Nanobody mutations against a Cyclobacteriaceae ATP-binding protein

Target, an ATP-binding protein from a Cyclobacteriaceae bacterium: MKNSIQISCKRQNLKDVRKFVASNLEQTKLTAVDINALILAVDEVCANVIIHSNKCDENQKLEVFAELKKEEVIFEVIDNGLGYDLRKHEAPNLKDIVKAKRKGGVGLLLVQKIMDEIDFVPYNKGHIIRLVKHI

Starting nanobody, numbered sequentially along the chain: QVQLVESGGGSVQAGGSLRLSCAASGVTDGIDFMGWFRQAPGKQREFVAAIRVGFGVTYYADSVKGRFTITRDNAKNTMYLQMDSLKPEDTAVYYCNALEILRGSGSEEYWGQGTQVTVSS

Modelled complex:
């Protein structure tokens, strides 16, 4: 099962991402605790992209993909600047942001604790963030 | 193990249209993105368009939005770029590209040899 959502890069739209994640997990055998943990993890990654991407203004989009497989669920977060990014300034390395210096920092550490795999893959001038949970 | 072969390039007058094709062969079931890049003489290679394989979501550079359309025929493993309202600044070698995301934050990126598009004023 494959679904996606596109939102404007505004924190107020993260509620739609949270609903999207929940709806894609409804048909799984995951507990409510696990479902809530996954919602928090995806929400935190999206919030981090909104805060740190120089492409996140009112005209920019954030895209989230969900794929439900037999033994895992995959969420991918991609900023909508994949084709837009001929920047004069390099984007921050999201992997370093996850590991290093978020004021209040616990949220991104929690993503690392919740997810079984986190992949950061460059493409064009942006990144694809893939989050894998075994089920 | 993925091979990409472009076709459909050529010469056209400004305002005209061309359709590029990219046929993928080999072990293609792991491809996550397919797309088009272009390189004009004396310039760096730039992104044109991409499609997220399996989801059908498309991305375009601002310079081509509304004029170019990327599509994919899953049965043929072939990607197309319909280029309408062509301008002289669209003149470039167009390269087909594919990306496979690997576990452990690895990736494989594949490129075609390129096809020339020339738009005369």
């Amino acid at each position: 099962m494959k679904n996606s959502i596109q939102i404007s890069c505004k924190r107020q739209n993260l509620k739609d991402v949270r609903k999207f994640v929940a709806s894609n997990l409804e048909q799984t055998k995951l507990t409510a605790v696990d479902i809530n943990a996954l919602i928090l993890a995806v929400d935190e990654v999206c919030a981090n992209v909104i805060i740190h991407s120089n492409k996140c203004d009112e005209n920019q989009k954030l895209e989230v993909f969900a794929e439900l497989k037999k033994e895992e669920v995959i969420f991918e977060v991609i900023d909508n600047g994949l084709g837009y990014d001929l920047r004069k300034h390099e984007a921050p390395n999201l992997k370093d942001i996850v590991k290093a210096k978020r004021k209040g920092g616990v949220g991104l550490l929690l993503v690392q604790k919740i997810m079984d795999e986190i992949d950061f893959v460059p493409y064009n001038k942006g990144h694809i963030i893939r989050l894998v949970k075994h089920i | 193990q993925v091979q990409l072969v472009e076709s459909g390039g050529g010469s056209v007058q400004a305002g005209g249209s061309l359709r590029l094709s990219c046929a993928a062969s080999g072990v293609t079931d792991g491809i996550d993105f397919m797309g088009w890049f272009r390189q004009a003489p004396g310039k760096q290679r730039e992104f044109v368009a991409a499609i997220r394989v399996g989801f059908g979501v498309t991305y375009y550079a601002d310079s081509v939005k509304g004029r170019f359309t990327i599509t994919r025929d899953n049965a043929k493993n072939t990607m197309y770029l319909q280029m309408d309202s062509l301008k002289p600044e669209d003149t470039a070698v167009y390269y087909c590209n594919a990306l496979e995301i690997l576990r452990g934050s690895g990736s494989e990126e594949y490129w075609g040899q390129g096809t020339q598009v020339t738009v005369s004023s």

All structures and binding outcomes here come from computation, not from experiment.

1. Phe33→Glu in CDR1, together with nearby Gly35→Tyr, is predicted to bind far more weakly than the starting design, which serves as the first template. In that design, Phe33 rests against target Ile78, Leu82, Tyr123 and Ile128, while Gly35 only grazes target Tyr123. The variant yields no reliable complex. A charge on this hydrophobic patch or a bulky ring in place of glycine could each be responsible.

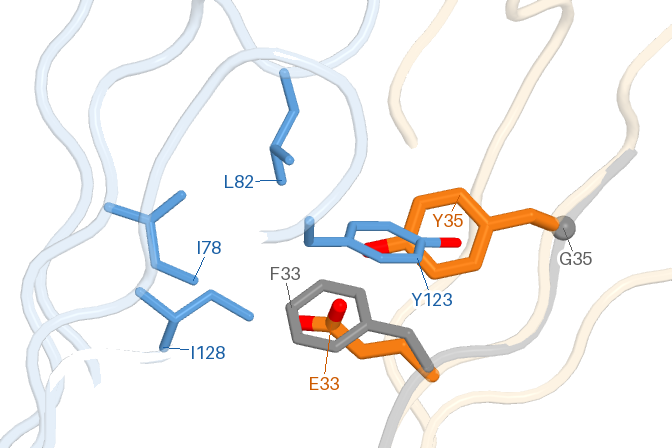
Phe33→Glu and Gly35→Tyr overlaid on the template's pose near target Ile78, Leu82, Tyr123 and Ile128, with old side chains gray, new ones orange and target residues blue. Dashes in these pictures mark polar contacts in a single prediction; the text counts only contacts that most of the models share.

2. Phe33→Ser is predicted to be tolerated, with little change in binding. Serine gives up the ring's packing and merely brushes target Tyr123, and framework Phe47 loses target Leu82 and Asn124. The contacts do not explain why these losses cost so little. The template is unchanged.

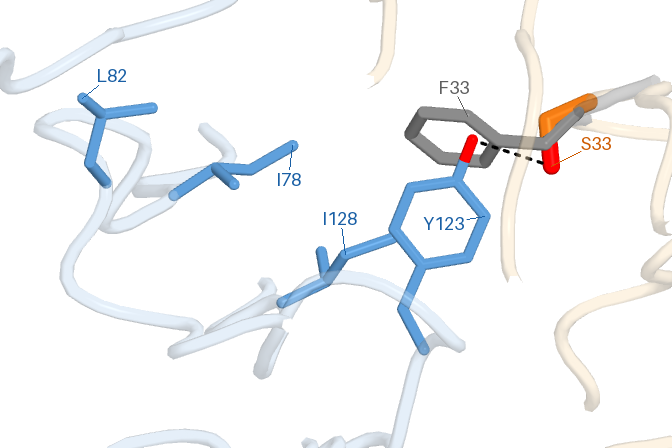
Phe33→Ser beside target Ile78, Leu82, Tyr123 and Ile128.

3. With Glu100→Arg and Arg103→Lys in CDR3, the nanobody is predicted to bind more tightly, and both mutations enter the template. Position 100 has no lasting target contact before or after. Lys103 still lies against target Glu117 but lacks the arginine's salt bridges to that residue and target Glu72. Binder Ser105 gains packing on target Phe120, while binder Phe33 and Phe47 lose target Leu82. A more positive loop may suit this acidic surface, but neither mutation can be credited alone.

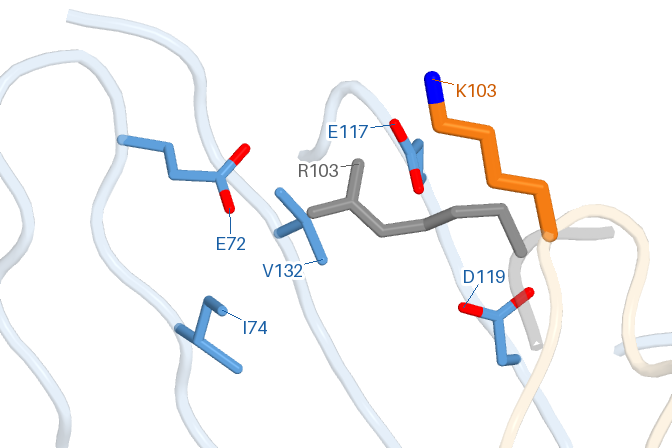
Arg103→Lys near target Glu72, Glu117 and Asp119.

4. Met34→Ala in CDR1 and Tyr59→Arg in CDR2 are together predicted to be advantageous. Position 34 loses only a faint contact with target Tyr123. At position 59, a hydrogen bond to target Glu63 becomes a salt bridge. Pairing that carboxylate with a positive side chain is a plausible source of the gain, although the alanine may also contribute. Both are carried forward.

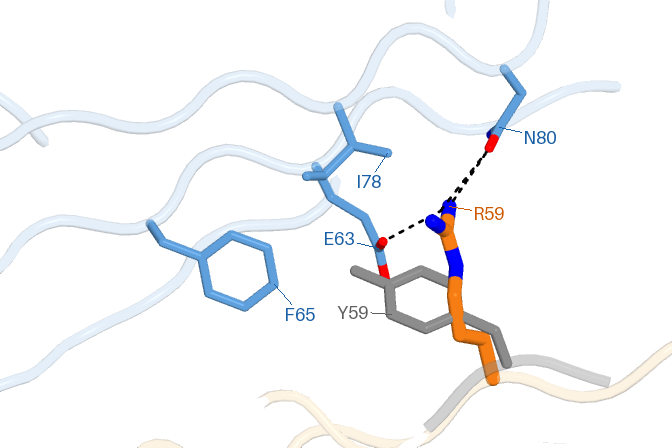
Tyr59→Arg among target Glu63, Phe65, Ile78 and Asn80.

5. Combining Arg59→Leu with Asn97→His in CDR3 is predicted to be severely damaging. Leucine cannot form the salt bridge and makes only glancing contact with target Glu63 and Asn80. His97, like the asparagine, hardly reaches target Tyr123. The lost charge pair is the likelier cause, though the larger histidine is not cleared, and the template keeps both of its residues.

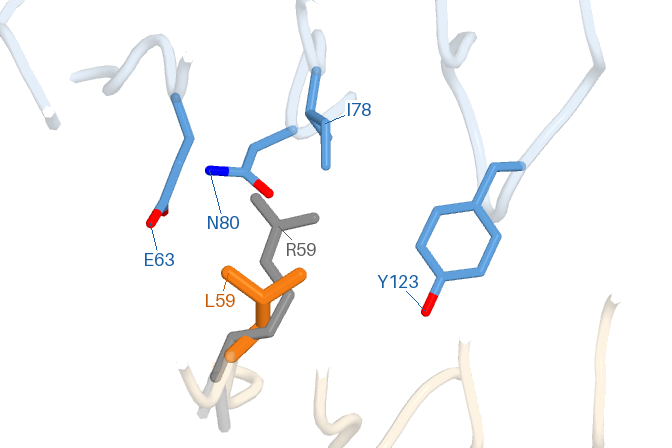
Arg59→Leu near target Glu63, Ile78 and Asn80.

6. Leu99→Pro in CDR3 is predicted to bind much more weakly and is dropped. Leucine packs against the ring of target Tyr123, whereas the proline variant has no dependable bound structure. Proline shortens the side chain, removes a backbone hydrogen-bond donor and restricts the backbone, so it may disturb the loop as well as that contact.

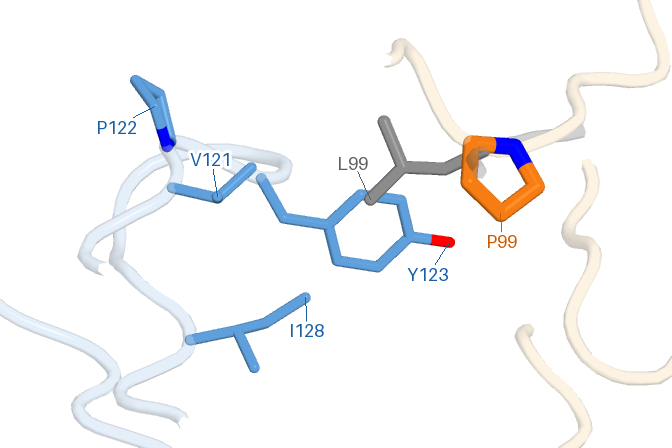
Leu99→Pro superimposed on the template's pose beside target Val121, Pro122 and Tyr123.

7. For Phe33→Gly, the prediction is much weaker binding, so phenylalanine stays. Its ring now lies against target Tyr123 and Ile128, and with glycine no convincing complex emerges. Since serine was tolerated, loss of the ring is an incomplete explanation. Glycine may make CDR1 too flexible, or the present template may depend more on this position than the starting design does.

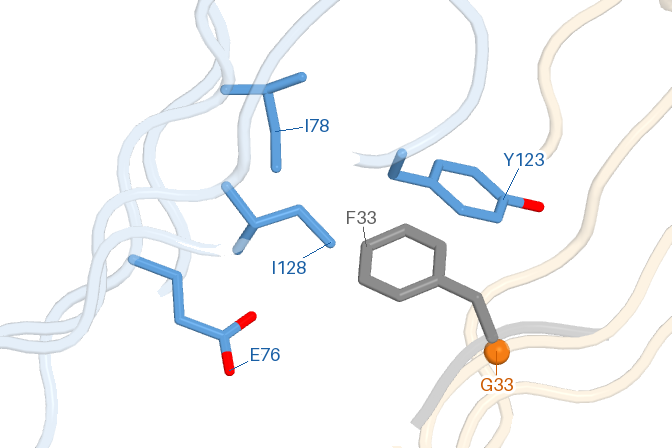
Phe33→Gly placed on the template's pose near target Glu76, Ile78, Tyr123 and Ile128.

8. The variant with Phe55→Lys in CDR2 and Leu102→His in CDR3 is predicted to bind more weakly. Phe55 covers target Lys2, Asn3, Phe65 and Ala66, but lysine meets only target Glu67. Position 102 stays in marginal contact with target Asp119. New contacts elsewhere, including a salt bridge from binder Arg52 to target Glu67, do not rescue the pair. Losing nonpolar cover over target Phe65 may be the main cost, and neither mutation is kept.

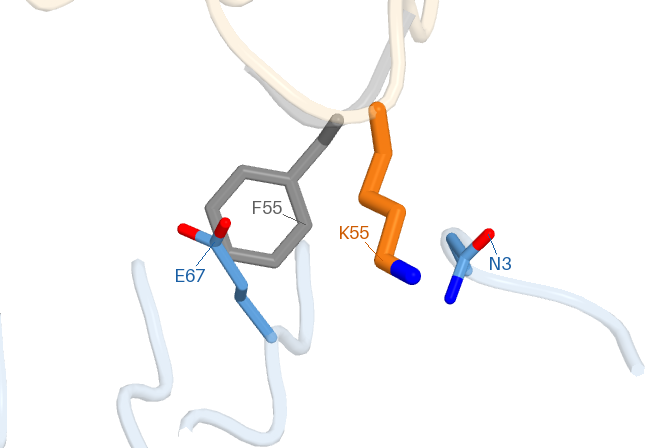
Phe55→Lys near target Asn3 and Glu67, with the template laid onto the new pose.

9. Phe55→Glu with Val57→Asn, both in CDR2, is predicted to be highly damaging. Both new residues still touch target Phe65, and Asn57 adds a hydrogen bond to target Ser4. However, Glu55 sits close to the like charge of target Glu67, and binder Phe33 loses target Tyr123. Repulsion and more polar packing on an aromatic ring probably outweigh the added bond. The template stands.

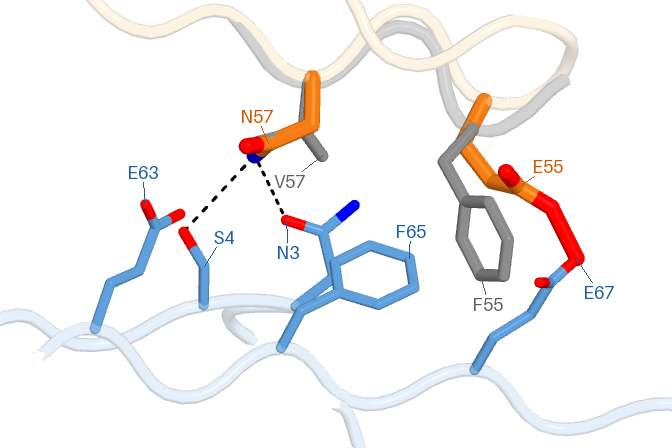
Phe55→Glu and Val57→Asn near target Ser4, Phe65 and Glu67, with the template laid onto the new pose.

10. Phe55→Ile is predicted to bind more tightly and becomes the template. Isoleucine keeps target Asn3 and Phe65 and exchanges target Lys2 and Ala66 for Glu67. On the binder, Phe33 now reaches target Phe65, Val57 reaches target Asn3, and Arg52 forms a salt bridge with target Glu67. Lys103 loses a salt bridge to target Glu117 that is present in the preceding template. The Arg52 bridge also appears in trial 8, so the advantage probably involves a compact hydrophobic side chain that lets its neighbors settle while still covering target Phe65.

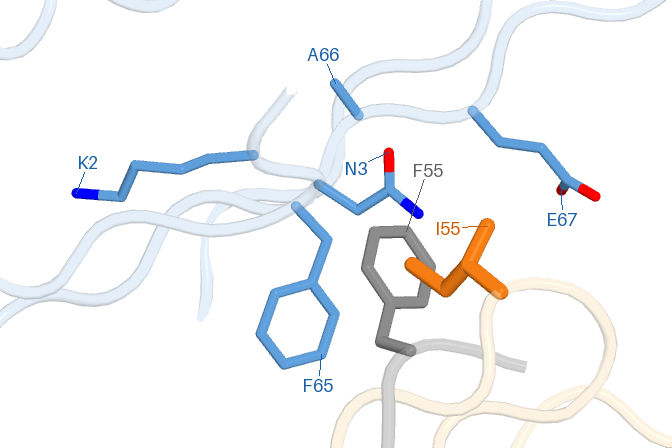
Phe55→Ile among target Lys2, Asn3, Phe65, Ala66 and Glu67.

11. Much weaker binding is predicted for Phe33→Leu with Lys103→Tyr, and the pair is set aside. Leucine retains target Tyr123 but loses target Phe65 and Ile128, and binder Arg52 no longer bridges to target Glu67. Tyr103 still contacts target Glu117, now without a complementary charge. Either mutation could be responsible, and the earlier serine result cautions against blaming ring loss alone.

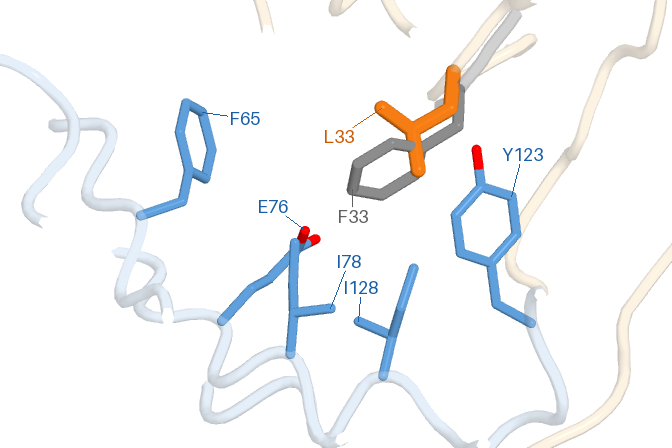
Phe33→Leu near target Phe65, Tyr123 and Ile128.

12. Val57→Leu plus Ile101→Leu in CDR3 is predicted to be very damaging, leaving the template as it is. Val57 fits against target Asn3, Ser4 and Phe65, and Ile101 against target Asp119, Val121, Ile128 and Arg130. The variant cannot be placed on the target with confidence. Both mutations preserve hydrophobicity but remove branching at the beta carbon, which suggests that shape matters at one or both sites.

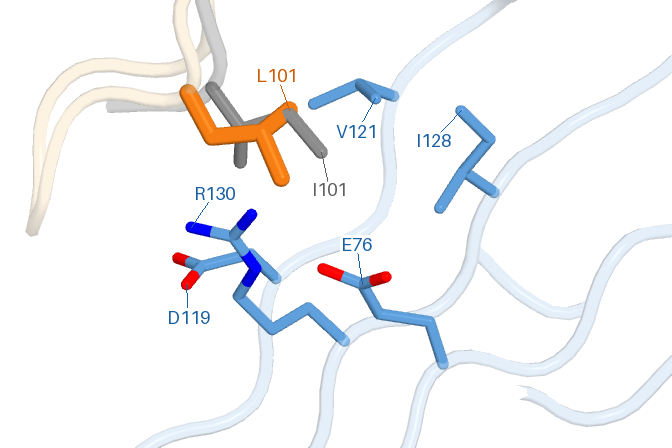
Ile101→Leu overlaid on the template's pose near target Asp119, Val121, Ile128 and Arg130.

13. With Asn97→Val and Ile101→Gln, the nanobody is predicted to bind far more weakly, and neither is retained. Again there is no trustworthy complex. Asn97 has little target contact to lose, whereas glutamine would bring a polar amide to the isoleucine's site against target Val121 and Ile128. This points toward position 101, though a structural role for Asn97 remains possible.

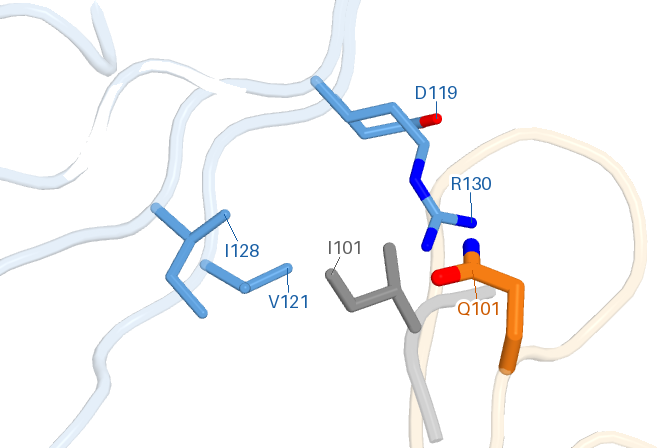
Ile101→Gln superimposed on the template's pose near target Asp119, Val121, Ile128 and Arg130.

14. Arg59→Lys with Ser105→Gln in CDR3 is predicted to be tolerated, with no clear gain, so the template remains. Lysine preserves the salt bridge to target Glu63 and the packing on target Phe65, suggesting that either positive residue can serve. Gln105 loses the serine's hydrogen bonds and packing with target Asp119 and Phe120, and binder Ile101 loses target Ile128. A regained salt bridge from binder Lys103 to target Glu117 may partly compensate.

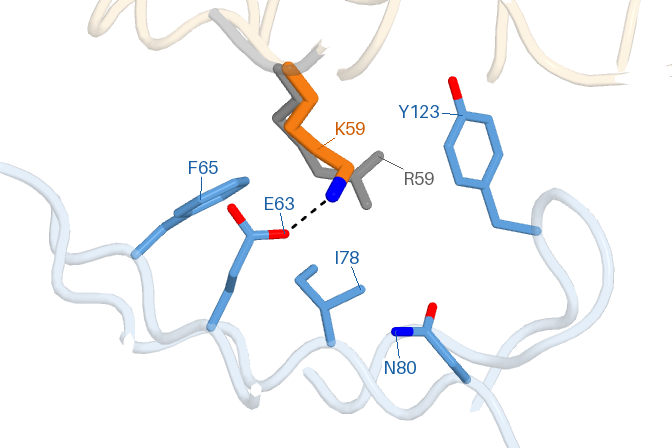
Arg59→Lys near target Glu63 and Phe65.

15. Ser107→Lys in CDR3 is predicted to leave binding about the same and is not adopted. Lysine keeps the contact with target Val121 and adds a hydrogen bond to the backbone of target Pro122. Binder Phe33 meanwhile loses target Tyr123, so the changes may cancel.

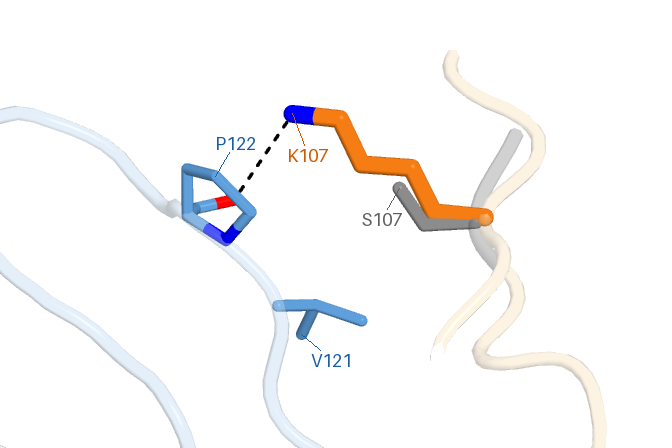
Ser107→Lys beside target Val121 and Pro122.

The best design is the template from trial 10, carrying Met34→Ala, Phe55→Ile, Tyr59→Arg, Glu100→Arg and Arg103→Lys. Its interface is modelled with confidence, and it is predicted to bind much more tightly than the starting nanobody.

Final sequence: QVQLVESGGGSVQAGGSLRLSCAASGVTDGIDFAGWFRQAPGKQREFVAAIRVGIGVTRYADSVKGRFTITRDNAKNTMYLQMDSLKPEDTAVYYCNALRILKGSGSEEYWGQGTQVTVSS

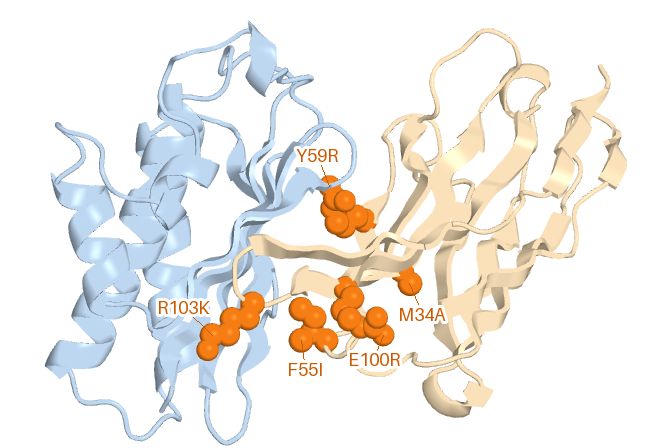
The final complex, with the target pale blue, the binder pale orange and side chains that differ from the start shown as orange spheres.

Against this target, the predictions favor hydrophobic packing on the strand surface, supported by positive charges facing its glutamates. Binder Ile55 and Val57 cover target Phe65, Leu99 meets target Tyr123, and Ile101 lies against target Val121 and Ile128. Phenylalanine is the safest choice at binder position 33, although serine is tolerated in the starting design. Arginine or lysine at binder position 59 pairs with target Glu63. Binder Arg52 bridges to target Glu67 and Glu76, Asp32 pairs with target Arg130, and Lys103 sits by target Glu117. Binder Gly104 and Ser105 hydrogen-bond along the target's Asp119–Phe120 segment, though the serine appears replaceable.

The predictions argue against glycine at binder position 33 and proline at 99. With less certainty, because these mutations come in pairs, they also disfavor a charge at 55, glutamate at 33 or tyrosine at 35, loss of the positive charge at 59 or 103, and changes to the shape or polarity of 57 and 101.